# A minibinder against citrate lyase holo-[acyl-carrier protein] synthase

The surface covered by this 77-residue minibinder ran across helices, loops and strands of citrate lyase holo-[acyl-carrier protein] synthase from a Myxococcales bacterium, mixing hydrophobic side chains with several arginines. All structures and outcomes here were computed, and none was tested experimentally.

Target sequence: MSAVKDMHLLARVLAARERRAALRLAACAAFGDAFAIGELGLNVPGWPKLGRTWFVPFVRGLRALAPEIELRALIADDAGYWALLRGPGSPRAHKHRCCVIEEAAPWGRLLDFDWYAGGRKIDREQLGLEARRCWVCGGDPQDCLFELRHDLEQSRARARQLARSSRRSS

Starting binder: MRLVDKADKLLEDYSPEDRAVVRAFARVVERLIDEEERRRLKRIAKEFEHDLDAIVPLLSIPLSDVLKALEEIIDRN

Backbone model:
């Protein structure tokens, strides 16, 4: 019963991600010569991936973007909140700027900005930047994964704590 | 089908509070949709029509207009 429900949820998340990839590829094909194409999603472990807890950091991530960036798609689906972005100028410059956004505060670790050059994702290594750290312990995420240091509930609990820290006092 | 109705289908298993946030999101998206961009979204969505269980609009809107509306959702919910 639980395993079947988990497989059903996973299939829905994967389908959502395939739909996002199709939208991104279409945008790259249509506009990629004149514009940088990017996206914002969230690193939300487990389910559900929508609701107020995740909406707040998503909106704050959008707020941090440069004013010349345009929104091409705005989605809520089984994989969470997502935006397709278009910006003038260099995709590498946009990626670097977004990495700074991700690192400006601890809750920025929930943000997953990507930018594309020639349809290919620009990663942090290409910009000479360090890989991101595990948000549970601050260690190497690959070590945490291979050693099973943190289960899904621990990861989600920490992510929720980070998301709540994205709320500024009114 | 309205985007708000699609949100209800997406969120059957969500709490009333979380459904309210996503419903408000869907209303913002409906308000922001350019008719020309909706036509483009329909063409793309046809390729995935049997998997369409999400709010999927293509937009051409200044980010500042979107942000004000999204932040109002946070303030109200």

Each trial was compared with the parent sequence, meaning the best design up to that point. Replacements always refer to the binder. The starting design could not be placed on the target with confidence.

## The binder's helices and strand

In trial 1, with Leu10Trp/Val22Arg in helices 1 and 2, the complex was predicted to form less readily. Both replacements added bulk and one added charge, but neither parent nor variant had a reliable pose from which to read a cause. The parent sequence stayed.

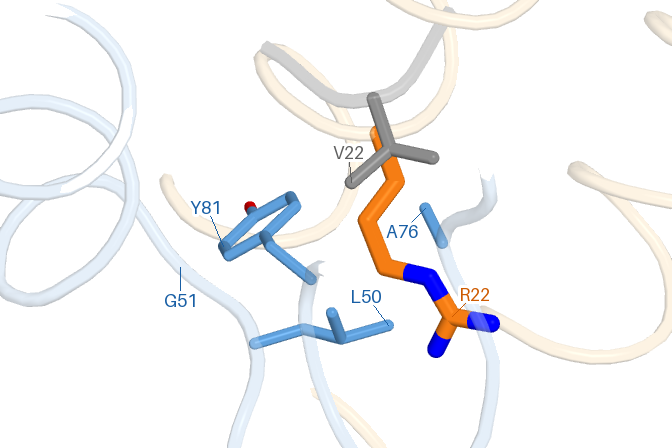
Val22Arg near target Leu50, Gly51, Ala76 and Tyr81, with the old side chain gray, the new one orange and target residues blue. Each close-up shows one of several predicted models, with close polar atoms joined by dashes; only those that persist from model to model count as bonds in the text.

Phe25Ala, in trial 2, seemed to hurt predicted binding and was dropped. It cut an aromatic ring in helix 2 down to a methyl group. Lost hydrophobic packing was a plausible reason, although the binder's position remained uncertain.

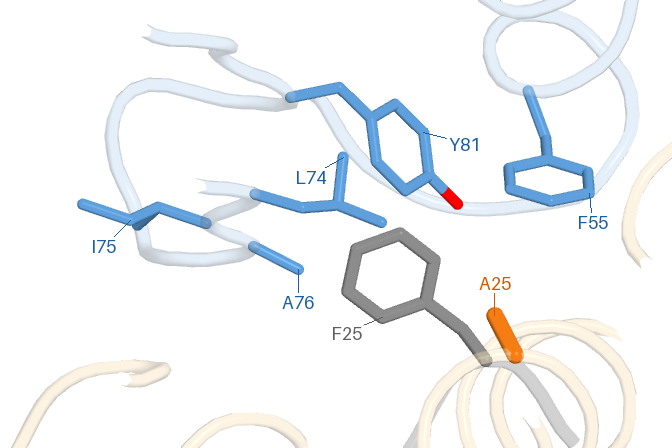
Phe25Ala with target Phe55, Leu74, Ile75, Ala76 and Tyr81.

Incorporating Val22Asp/Pro57Leu in trial 3 left predicted affinity about the same. An acid in helix 2 and a leucine in the strand still gave no trustworthy pose, and neither was kept.

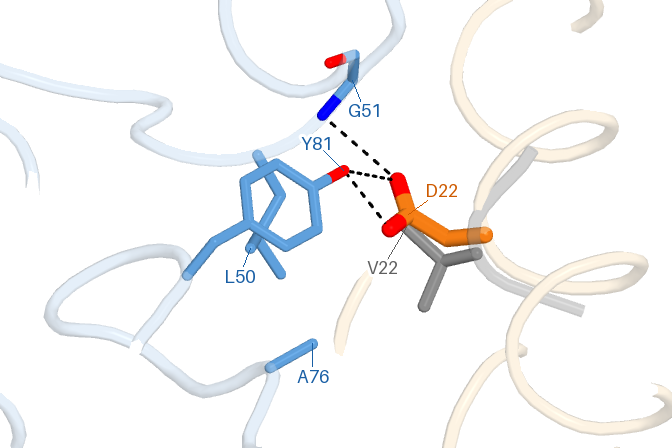
Val22Asp with target Leu50, Gly51, Ala76 and Tyr81.

With Ile55Leu/Ile73Val in trial 4, the complex was expected to form about as readily as before. These conservative replacements, in the strand and helix 4, left the placement unresolved and the parent sequence unchanged.

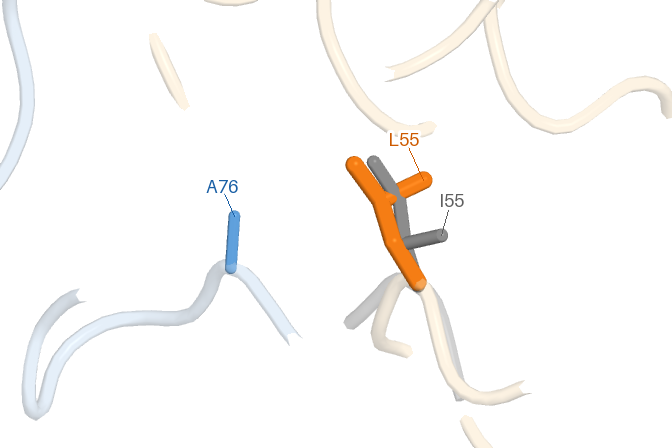
Ile55Leu beside target Ala76.

Trial 5, Ile44Tyr/Asp53Asn, appeared to help binding in the prediction and became the parent sequence. The binder could now be placed, yet Tyr44 in helix 3 had no consistent target contact, and loop residue Asn53 only grazed target Arg19. Those contacts did not explain the gain, and neither replacement could be credited alone.

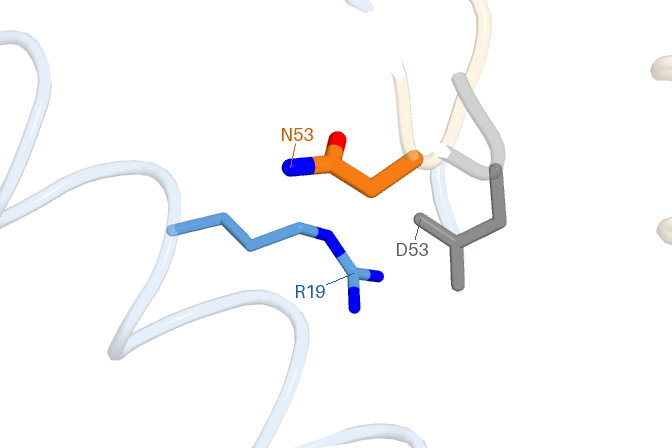
Asp53Asn near target Arg19, with the old binder laid onto the new pose.

## Around target Arg52 and Arg72

Introducing Leu58Ile in trial 6 made little difference to predicted affinity, and it was not retained. In the strand, Leu58 had brushed target Leu23 and Arg72, while isoleucine brushed only Arg72. With so little contact, the position of the side-chain branch probably mattered little.

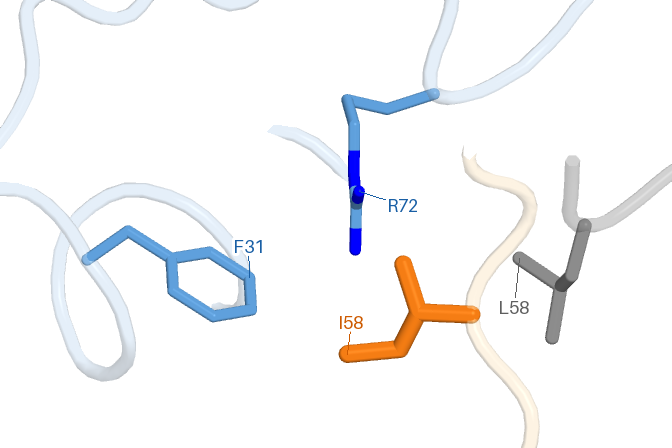
Leu58Ile with target Phe31 and Arg72, the old binder laid onto the new pose.

When the binder carried Ile74Lys in trial 7, the modelled complex formed less readily. Ile74 in helix 4 had packed against target Phe55, Val56 and Val59, with its backbone hydrogen-bonded to target Arg52. The lysine variant had no dependable pose, probably because a charge suited that hydrophobic patch poorly, so isoleucine stayed.

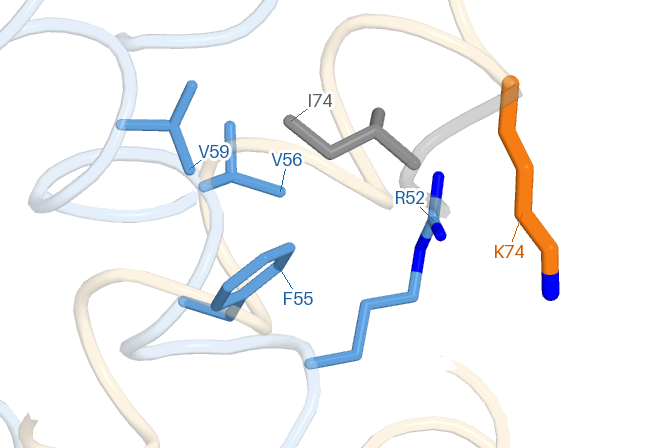
Ile74Lys with target Arg52, Phe55, Val56 and Val59, the variant laid onto the earlier design's pose.

Phe25Asn, in trial 8, looked harmful to predicted binding and was discarded. The binder's ring had lain against target Phe55, Leu74, Ile75, Ala76 and Tyr81, and with asparagine the placement became uncertain. Together with the alanine result, this suggested that the site needed a large, mostly nonpolar side chain.

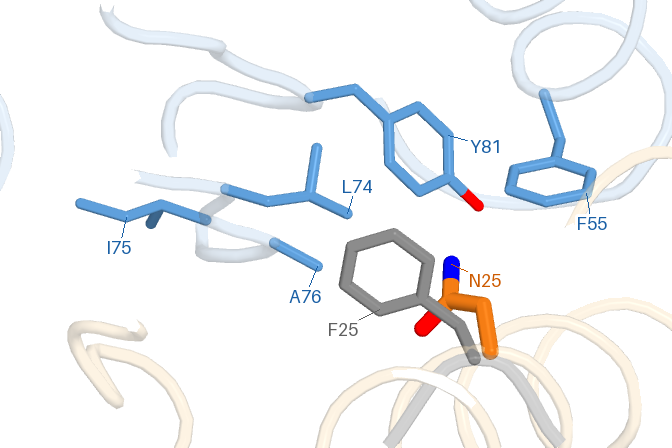
Phe25Asn with target Phe55, Leu74, Ile75, Ala76 and Tyr81.

Incorporating Ile61Ser in trial 9 boosted predicted affinity, and it was carried forward. Loop residue Ile61 had only skimmed target Glu70 and Leu71. Serine made no lasting contact, and binder Leu63 lost its packing on target Leu65. A small polar residue may have suited the loop better, but the contacts offered no explanation.

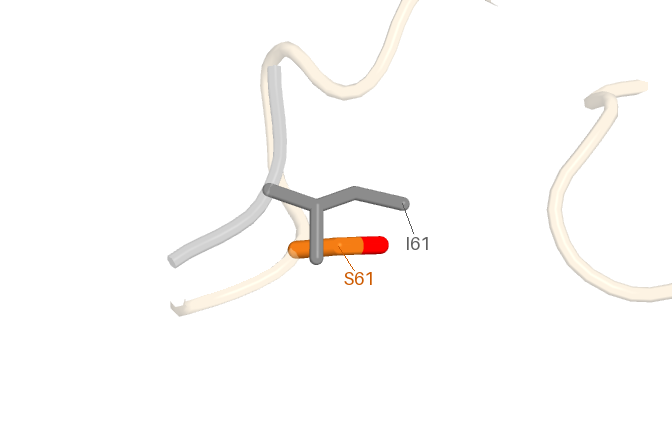
Ile61Ser, with no target residue close enough to be drawn.

With Asp18Met in trial 10, the complex was predicted to form far less readily. Asp18 in helix 2 had rested on target Gly51 and hydrogen-bonded to the backbone of target Arg52. Methionine is a poor substitute for a carboxylate as a hydrogen-bond acceptor, which likely explained why the variant could no longer be placed reliably. Aspartate remained.

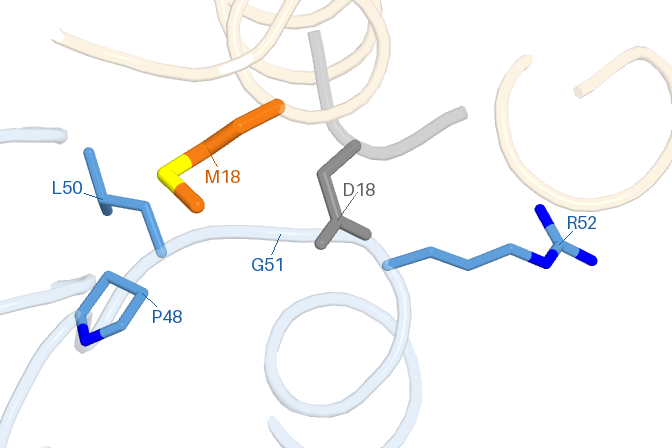
Asp18Met with target Pro48, Leu50, Gly51 and Arg52.

Leu59Ile, in trial 11, seemed to help modelled binding and joined the parent sequence. Just beyond the strand, leucine had made only glancing contact with target Arg72, whereas isoleucine packed against it. Beta-branching perhaps favored an extended backbone and a closer fit.

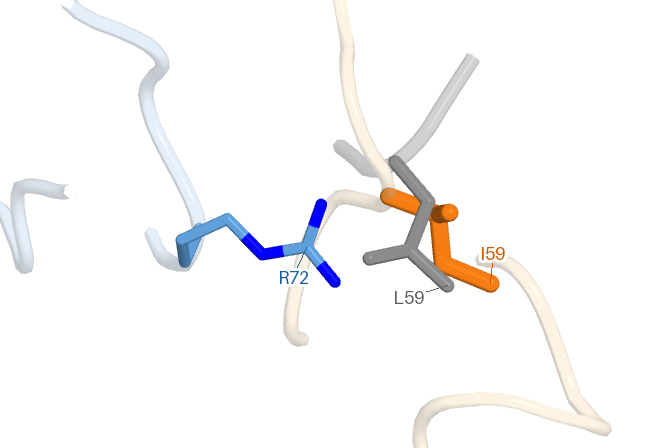
Leu59Ile beside target Arg72.

Introducing Leu11Arg/Leu58Asp in trial 12 reduced predicted affinity, and the pair was dropped. Leu11 in helix 1 had grazed target Leu50, while Arg11 packed on target Leu9 but sat near the like charge of target Arg12. Asp58 replaced light contacts with target Arg72 and Ala73 by a salt bridge to Arg72, but binder Glu37 lost its own bridge to that arginine.

Binder Tyr14 gained hydrogen bonds to the backbone of target Lys49 and Leu50, while binder Leu10 came away from target Leu50 and Asp77. Repulsion and lost packing may have outweighed the gains, though the two replacements could not be separated.

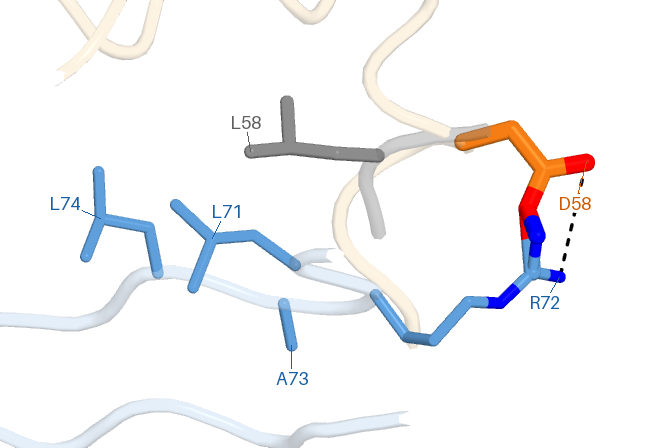
Leu58Asp with target Leu71, Arg72, Ala73 and Leu74.

## The target's strand and the Phe55 patch

With Ile55Leu/Pro57Ala in trial 13, the complex was expected to form far more readily, and this became the parent sequence. Ile55 had lightly touched target Ile75, and Pro57 had skimmed target Arg72 and Ala73. Now Leu55 packed on target Ala76 and made a backbone-to-backbone hydrogen bond with it, while Ala57 made another with target Leu74. Binder Phe48 and Ala54 also gained packing on target Leu23 and Arg19, respectively, and binder Tyr14 bonded to the backbone of target Leu50.

Proline lacks a backbone NH, so replacing it plausibly let the two strands pair. However, Ile55Leu and Pro57Leu had each appeared in neutral trials, with other partners and before the binder had a settled pose. The gain therefore belonged to this pair in this background.

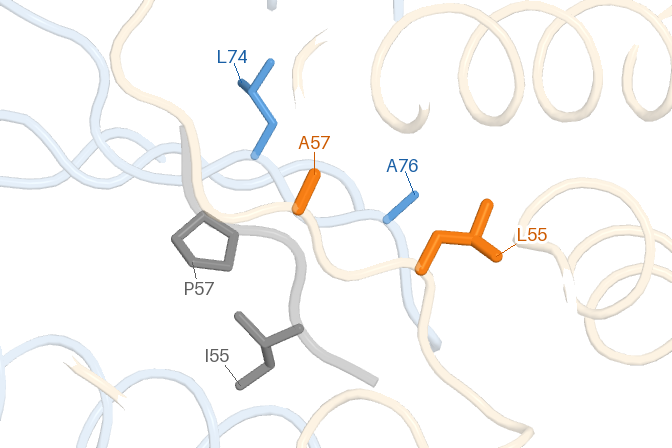
Ile55Leu/Pro57Ala with target Leu74 and Ala76, the old binder laid onto the new pose.

Phe25Tyr/Val29Ala, in trial 14, seemed not to matter for predicted binding and was not kept. Tyrosine preserved the ring's packing and added a hydrogen bond to the backbone of target Ile75. Ala29 lost valine's contact with target Leu74, while binder Glu71 gained one with target Val59. Gains and losses may have cancelled.

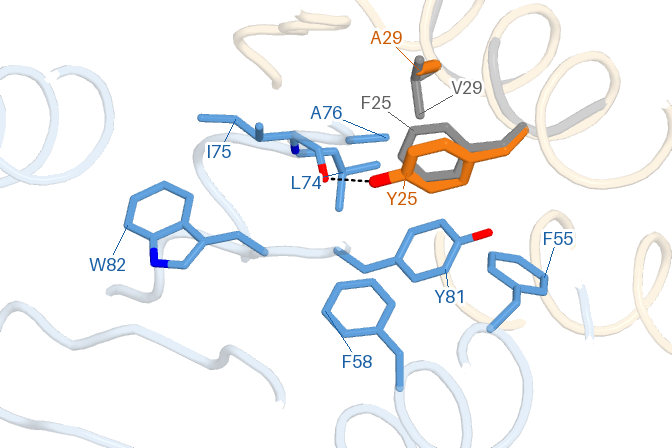
Phe25Tyr/Val29Ala with target Phe55, Phe58, Leu74, Ile75, Ala76, Tyr81 and Trp82.

Incorporating Val21Leu in trial 15 did not appreciably alter predicted affinity, so valine stayed. Both side chains packed from helix 2 onto target Arg52 and Phe55, although binder Phe25 lost contact with target Leu74 in the variant. The site apparently tolerated either aliphatic residue.

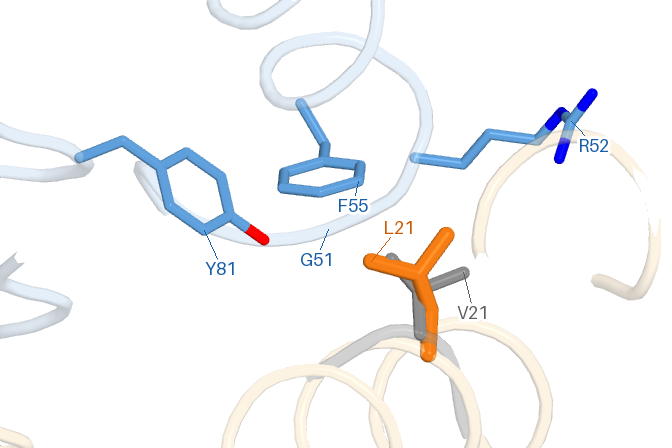
Val21Leu with target Gly51, Arg52, Phe55 and Tyr81.

## The whole interface

The best design came from trial 13 and carried Ile44Tyr/Asp53Asn/Ile55Leu/Pro57Ala/Leu59Ile/Ile61Ser. It was predicted to bind far better than the start, with a confidently modelled interface.

Final binder: MRLVDKADKLLEDYSPEDRAVVRAFARVVERLIDEEERRRLKRYAKEFEHDLNALVALISSPLSDVLKALEEIIDRN

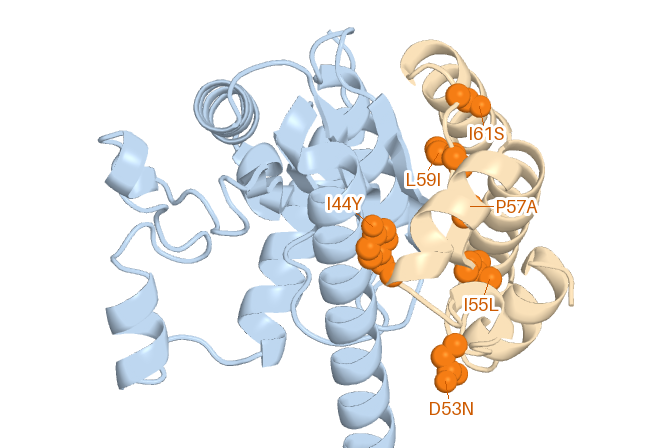
The final complex, with the target pale blue, the binder pale orange and side chains that differ from the start as orange spheres.

The predictions favored a binder strand whose Leu55, Ala57 and Ile59 paired through their backbones with target Ala76, Leu74 and Arg72. Beside it, they favored an aromatic ring at binder position 25 and a hydrophobic Ile74 against the patch around target Phe55. Binder Asp18 supplied a short hydrogen-bond acceptor for the backbone of target Arg52, and serine was preferred to isoleucine at binder position 61. Binder Glu37, Asp51 and Glu71 formed salt bridges with target Arg72, Arg19 and Arg63, respectively, though none of these acids was varied.

On the binder, the predictions argued against a small or strongly polar residue at 25, lysine at 74 and methionine at 18. More tentatively, they disfavored proline in the pairing strand and a positive charge beside target Arg12.